# Design review: a nanobody against archaeal ribosomal protein L14e

The site on archaeal 50S ribosomal protein L14e posed a mixed chemical problem. Aliphatic side chains lay among charged groups and exposed backbone, so a binder had to cover the nonpolar patches while giving their polar neighbours suitable partners. All structures and binding outcomes described here were computed, and none came from an assay.

Target sequence: MTAIETGRVCIKTRGRNAGKYCIITETIDDNYVTITGPKALNKIKTKKCNIDHLALTGKKLDIKDKATEKDVEEAIESANLTDTFKQGLKL

Starting nanobody (VHH): EVQLVESGGGLVQAGGSLRLSCAASGFTISGSSGYWYRQAPGKEREWVAAIKSDGIILYADSVKGRFTISRDNSKNTVYLQMNSLKPEDTAVYYCNVLKIPRGRKYLDYWGQGTQVTVSS

Here is the predicted structure of the unmutated complex.
Amino acid sequence: MTAIETGRVCIKTRGRNAGKYCIITETIDDNYVTITGPKALNKIKTKKCNIDHLALTGKKLDIKDKATEKDVEEAIESANLTDTFKQGLKL
Amino acid sequence: EVQLVESGGGLVQAGGSLRLSCAASGFTISGSSGYWYRQAPGKEREWVAAIKSDGIILYADSVKGRFTISRDNSKNTVYLQMNSLKPEDTAVYYCNVLKIPRGRKYLDYWGQGTQVTVSS
Repeated sequence: MTAIETGRVCIKTRGRNAGKYCIITETIDDNYVTITGPKALNKIKTKKCNIDHLALTGKKLDIKDKATEKDVEEAIESANLTDTFKQGLKL
Repeated sequence: EVQLVESGGGLVQAGGSLRLSCAASGFTISGSSGYWYRQAPGKEREWVAAIKSDGIILYADSVKGRFTISRDNSKNTVYLQMNSLKPEDTAVYYCNVLKIPRGRKYLDYWGQGTQVTVSS
């Protein structure tokens, strides 16, 4: 079952980052989460994001709440998703 | 009572088409985001397409150009038109509708899935 939670791999659906993958690092409230690309992989800095601006994938990484961008990058590498995050979706 | 019911799956030869429907009851899909996911045997569930609450549409690269997601608010239904089907599209297809009601945690509704089998 897909859920809004820390570690959920998502796709940005709005703005100049549309089509890029990101990871939820913290749930803030009913409407907002913190996400990261992380910056090193696709230029999405850690930031607050409206849940409605995300498409949820079925993939969840095992990271802690408020994980650092380095921790997230290591988790992505361990899951063999580095190239996926760098390339994003074709729009 | 809240339900999502998928329909339209079946067996089709490669190159064929199917139209999946996801009918909602007990809530309105207007203002929601609709999603299609699929899961092939032995694989993780993967995202296929989304139609967001504001009408933005996204597709996974593997289906872009072949699949079309749509929403008909008057019929309270999300659709997935699948054309040029390939054996690798064989999977159970799941519909998901996400609503974010004011002042409450998001509501995450799922159907039971419909089987699509594409023979070569």

Residues are numbered sequentially along each chain, not by an antibody scheme. The starting nanobody met the target with its framework and all three binding loops, CDR1 to CDR3. Each candidate carried one change to the template, meaning the best design up to that point, and was compared with it.

## 1. K105G

K105G, in CDR3, was strongly disfavored by the calculation. The binder's Lys105 had hydrogen-bonded through its backbone to target Asp30, whereas the candidate had no reliable placement on the target. Glycine retains those backbone groups, so its extra flexibility may have unsettled the loop.

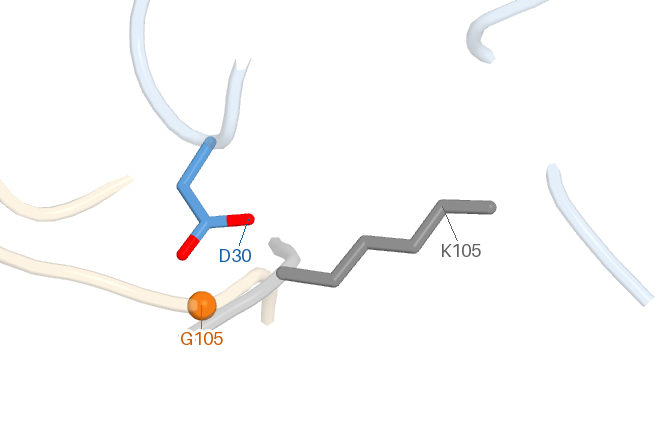
K105G beside target Asp30, with the old side chain in gray, the new residue in orange and the target in blue. Here and below, any dashes link polar atoms that lie close in one sampled model; the text counts only contacts that most of the models share.

## 2. I56R

The CDR2 change I56R gave a much poorer predicted binder. The binder's Ile56 had only grazed target Thr13 and Arg14, and the arginine version could not be positioned with confidence. Repulsion from Arg14 was possible, but so was a need for isoleucine's shape within the loop.

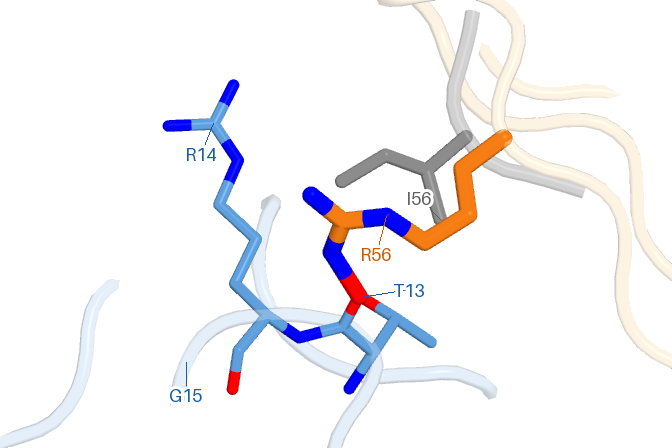
I56R with target Thr13, Arg14 and Gly15.

## 3. Y35H

The calculation heavily disfavored Y35H, in CDR1. The binder's Tyr35 had hydrogen-bonded to the backbone of target Leu54 and rested against Ala55, both in a strand. No dependable complex emerged with histidine, whose shorter side chain probably could not reach the same backbone partner.

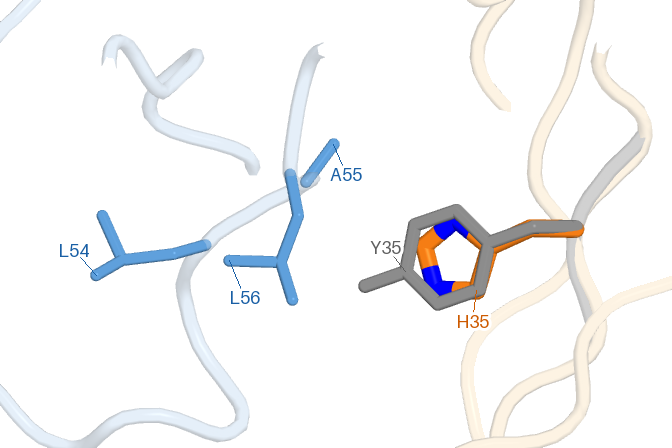
Y35H laid onto the template's pose, with target Leu54, Ala55 and Leu56.

## 4. Y106F

With Y106F in CDR3, the candidate was a far poorer predicted binder. The binder's Tyr106 had lain against target Ile4 and hydrogen-bonded to its backbone, while the new binding mode was uncertain. Phenylalanine lacks the hydroxyl, which may have helped seat a bulky ring in this template.

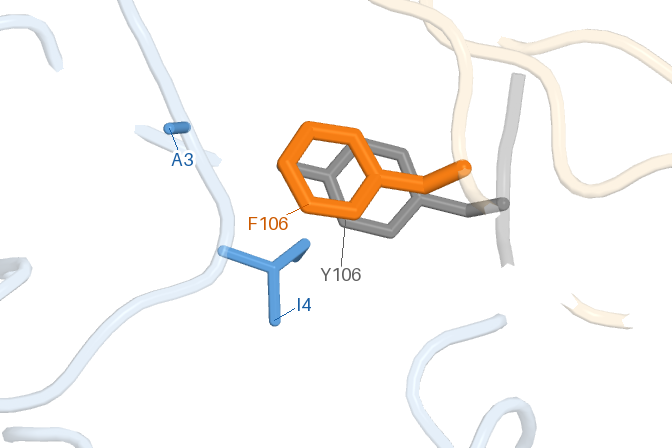
Y106F next to target Ala3 and Ile4.

## 5. I56L

I56L, in CDR2, was disfavored by a wide margin. Isoleucine's glancing contact with target Thr13 and Arg14 gave way to an unresolved interface. Leucine matches isoleucine in size and hydrophobicity, which suggested that branching close to the backbone mattered, perhaps for loop shape.

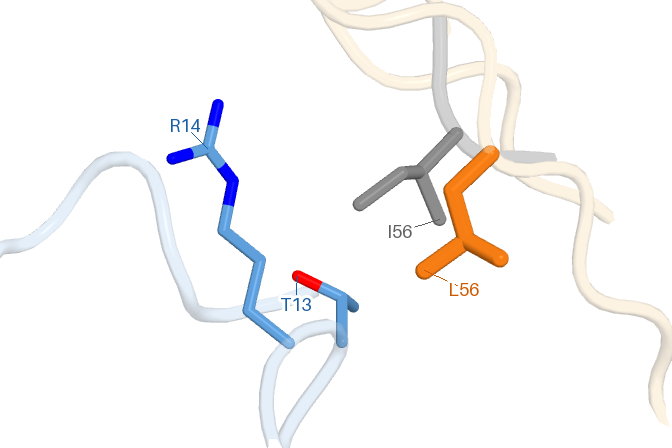
I56L near target Thr13 and Arg14.

## 6. Y106I

Y106I, in CDR3, produced a poorer predicted binder. Isoleucine remained hydrophobic but could not reproduce tyrosine's hydrogen bond to the backbone of target Ile4, and its own contacts could not be established. Nonpolar character alone was apparently insufficient here.

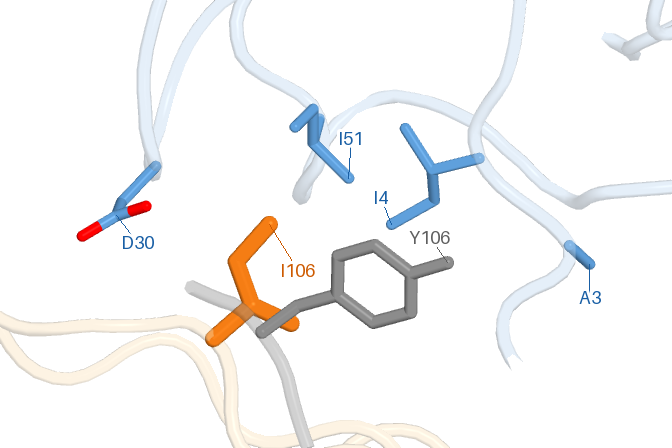
Y106I among target Ala3, Ile4, Asp30 and Ile51.

## 7. L58I

The calculation disfavored L58I, in CDR2. The binder's Leu58 had leaned on target Thr13, but the candidate found no convincing orientation. Moving the branch toward the backbone may have spoiled the fit against that threonine.

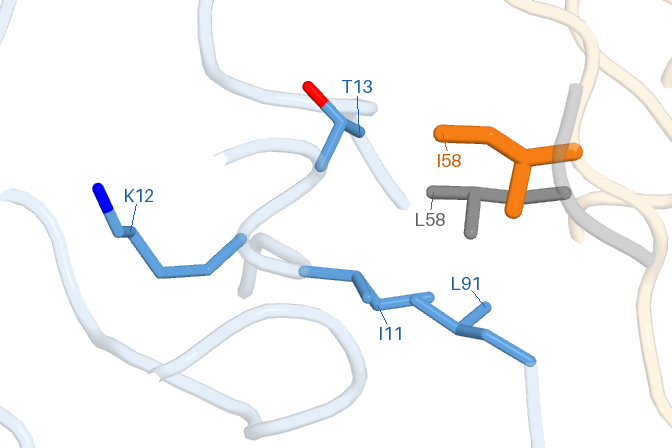
L58I with target Ile11, Lys12, Thr13 and Leu91.

## 8. D54F

A much poorer predicted binder resulted from D54F, in CDR2. The binder's Asp54 had formed a salt bridge with target Arg14, and no trustworthy arrangement was found with phenylalanine. Although aromatic rings can stack on arginine, this site seemed to prefer a compact, negatively charged partner.

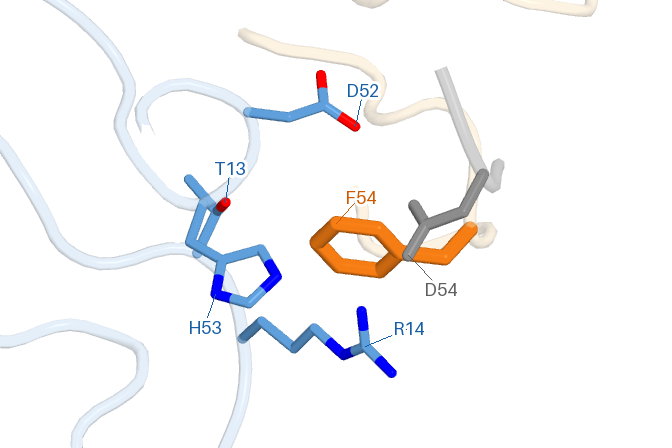
D54F with target Thr13, Arg14, Asp52 and His53.

## 9. I56E

I56E, in CDR2, was sharply disfavored by the calculation. Glutamate could in principle have paired with target Arg14, which isoleucine only brushed, yet the complex became ill-defined. With both charges and leucine faring badly, shape looked more important than electrostatics at this position.

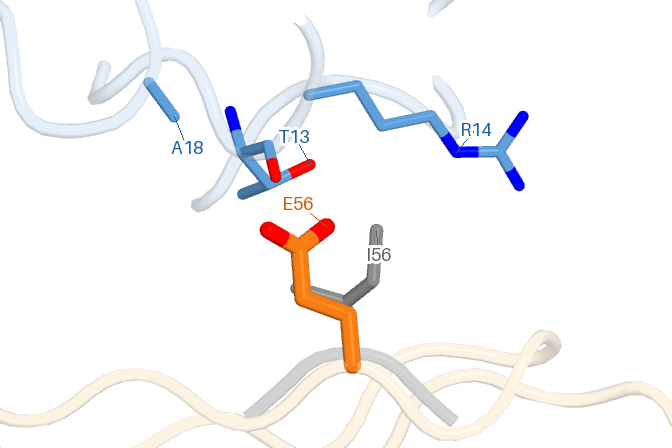
I56E superimposed on the template's pose, near target Thr13, Arg14 and Ala18.

## 10. L58Y

The candidate carrying L58Y in CDR2 was a far poorer predicted binder. Leucine had packed against target Thr13, and no secure placement was obtained with tyrosine. Together with L58I, this pointed to a spot that tolerated neither a large ring nor different branching.

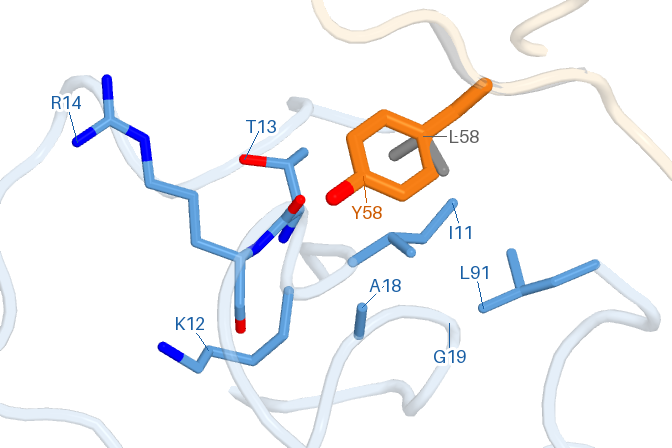
L58Y laid onto the template's pose, with target residues including Ile11, Thr13, Arg14 and Leu91.

## 11. Y35N

Y35N, in CDR1, was strongly disfavored, leaving the starting design as the template. Tyrosine's contacts with target Leu54 and Ala55 had no reliable counterpart in the candidate. Asparagine, like histidine, can form hydrogen bonds, so tyrosine's reach and broad ring were probably what both lacked.

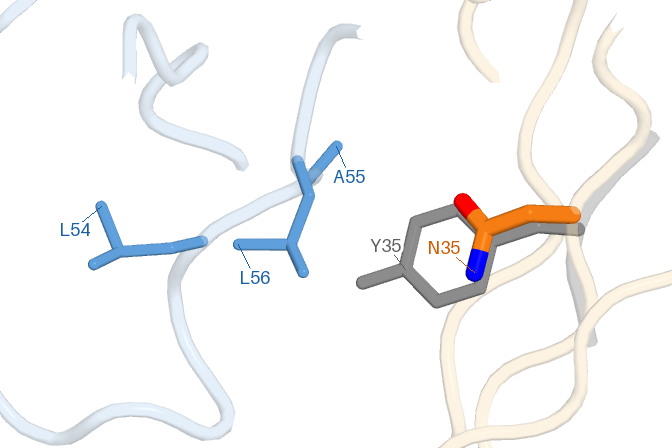
Y35N beside target Leu54, Ala55 and Leu56.

## 12. I100V

I100V, in CDR3, was favored by the calculation, and this candidate became the template. The binder's Ile100 had packed against target Ile51 and Asp52, whereas Val100 lay against Asn31 and Asp52. The binder's Pro101, Gly103 and Arg104 also gained hydrogen bonds from their backbones to target Asn31. Trimming one carbon while keeping the branch plausibly let the loop settle against that asparagine, whose amide can both donate and accept hydrogen bonds.

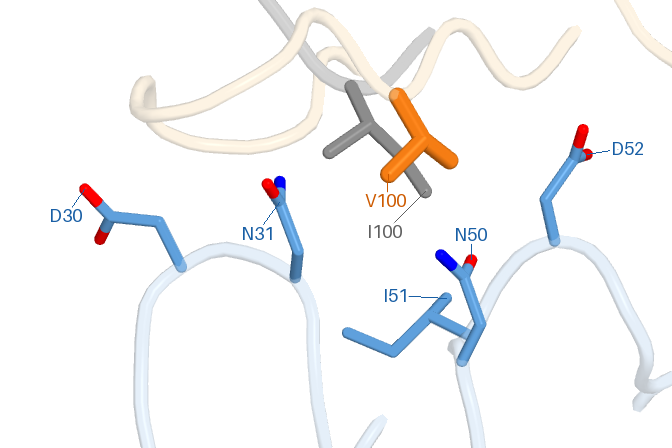
I100V among target Asp30, Asn31, Asn50, Ile51 and Asp52.

## 13. V100W

V100W, at the same CDR3 position, gave a much poorer predicted binder. Valine had fitted against target Asn31 and Asp52, but the tryptophan candidate could not be reliably placed. The large indole probably crowded the loop, consistent with the preference for valine over isoleucine.

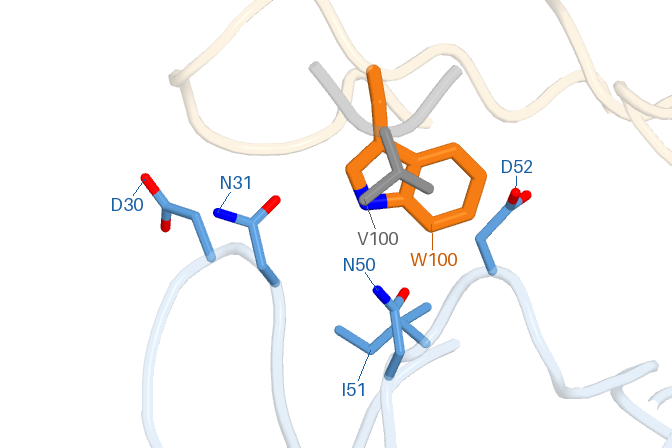
V100W with target Asp30, Asn31, Asn50, Ile51 and Asp52.

## 14. Y106N

The calculation strongly disfavored Y106N, in CDR3. In this template, the binder's Tyr106 packed against target Ile4 and Ile51, while asparagine kept no consistent contact. The nanobody shifted, its Ser33 and Ser53 lost hydrogen bonds to target Asp52, and its Val100 left target Asn31. A polar amide likely suited the two isoleucines poorly, with effects that spread across the interface.

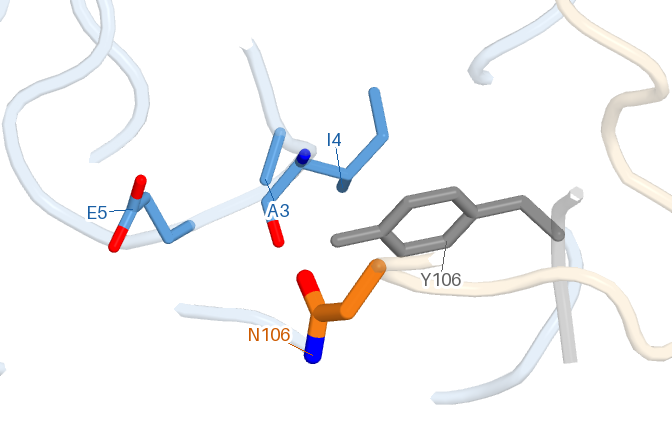
Y106N with the template laid onto the new pose, near target Ala3, Ile4 and Glu5.

## 15. I56S

I56S, in CDR2, made a far poorer predicted binder. Isoleucine had skimmed target Thr13 and Arg14, and serine left the binding geometry in doubt. Such faint contacts did not explain why charged, nonpolar and small polar replacements all fared badly. A role in supporting the loop remained a conjecture.

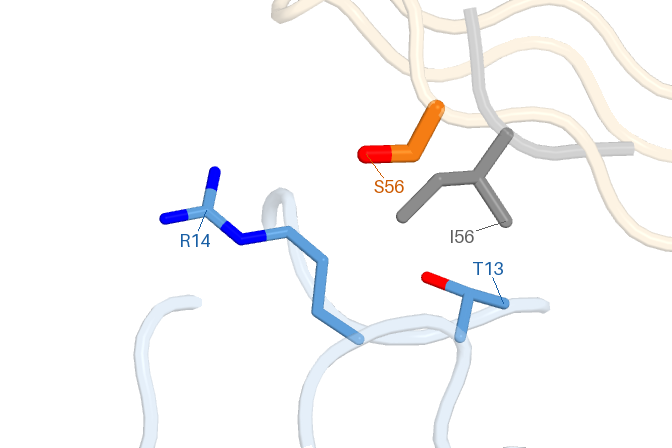
I56S beside target Thr13 and Arg14.

## 16. L98D

The CDR3 change L98D was heavily disfavored. The binder's Leu98 had made only marginal contact with target Ile4 and Ile51, and the candidate yielded no credible complex. A carboxylate near these nonpolar side chains may have given up water without gaining a partner.

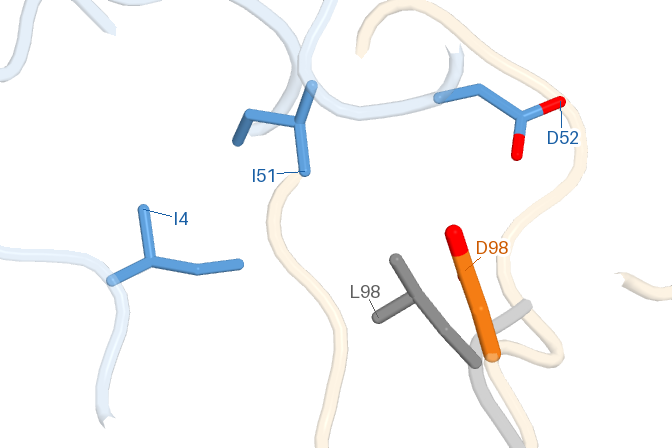
L98D overlaid on the template's pose, with target Ile4, Ile51 and Asp52.

## 17. S53G

With S53G in CDR2, the nanobody became a much poorer predicted binder. Its Ser53 had hydrogen-bonded to target Asp52, while the glycine version had no well-defined position. Loss of the hydroxyl, a looser loop or both could have been responsible.

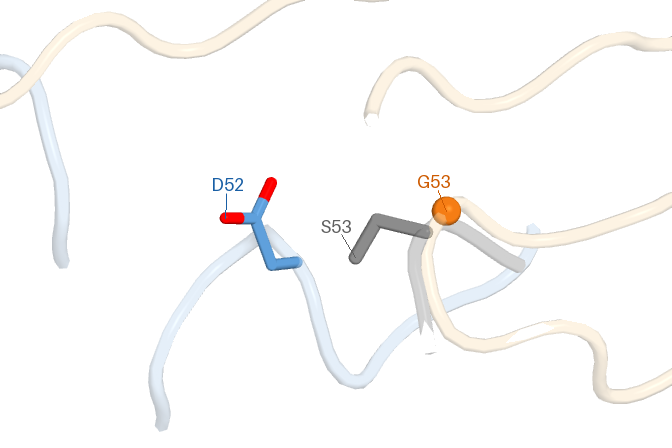
S53G next to target Asp52.

## 18. K105R

K105R, in CDR3, was disfavored by a large margin. Arginine preserved the positive charge and the backbone hydrogen bond to target Asp30, but lost lysine's packing against that residue. The bond from binder Ser33 to target Asp52 also disappeared. These modest differences did not readily account for so large a drop.

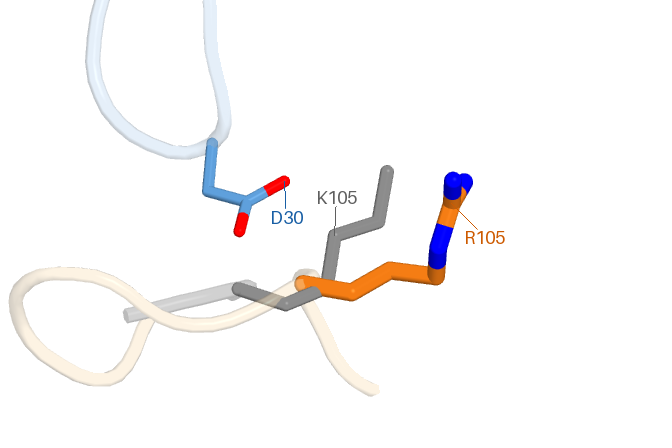
K105R alongside target Asp30.

## 19. Y106P

Y106P, in CDR3, was strongly favored by the calculation and was carried forward. Tyrosine had packed against target Ile4 and Ile51, whereas proline met Ile4 and Asp30. The binder's framework Tyr37 gained contact with target Thr57, although hydrogen bonds from binder Ser33 to target Asp52 and from binder Arg104 to target Asn31 were lost.

Proline offers a small nonpolar surface and also restricts the backbone. That restraint may have held CDR3 in a suitable shape, which would explain why phenylalanine, isoleucine and asparagine brought no similar benefit. Proline was tried only with Val100 present, so its effect without that change remained unknown.

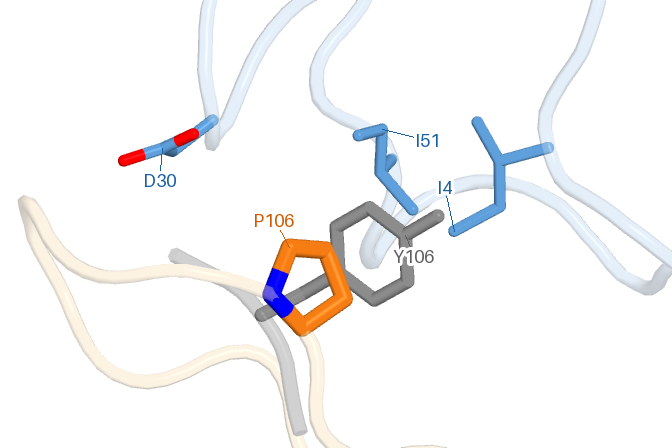
Y106P with target Ile4, Asp30 and Ile51.

## What the predictions favored

The best design combined I100V and Y106P. It was a far better predicted binder than the starting nanobody, and its interface was modelled with confidence.

Final sequence: EVQLVESGGGLVQAGGSLRLSCAASGFTISGSSGYWYRQAPGKEREWVAAIKSDGIILYADSVKGRFTISRDNSKNTVYLQMNSLKPEDTAVYYCNVLKVPRGRKPLDYWGQGTQVTVSS

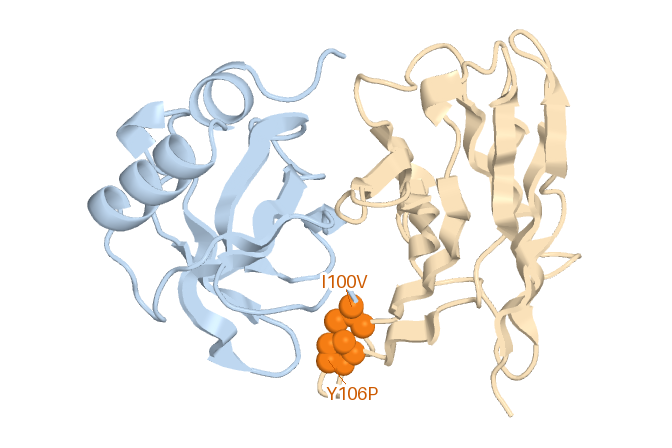
The final complex, with the target in pale blue, the binder in pale orange and the side chains from I100V and Y106P as orange spheres.

The framework carried much of the modelled interface, though no change tested it. The binder's Trp47 covered target Ile11, Thr57 and Leu89, its Tyr37 bonded to the backbone of target Leu56, and its Trp110 met target Thr2. Binder Glu44 paired with target Lys59, while binder Asp61 and Lys64 held the backbone at the target's C-terminus.

In the binder's CDR1 and CDR2, the predictions favored the original residues: a long aromatic donor, Tyr35, for the backbone of target Leu54; an acid, Asp54, for target Arg14; and leucine at 58 for target Thr13. In CDR3 they favored compact nonpolar residues, with valine at 100 against target Ile51 and Asp52 in the final model, proline at 106 against target Ile4 and Asp30, and the intervening backbone bonded to target Asn31.

The predictions argued against large rings at binder positions 54, 58 and 100, glycine at 53 or 105, an acid at 98 and an amide at 35 or 106. They also favored keeping the binder's Ile56 and Lys105, where even close chemical relatives were strongly disfavored despite sparse contact with the target.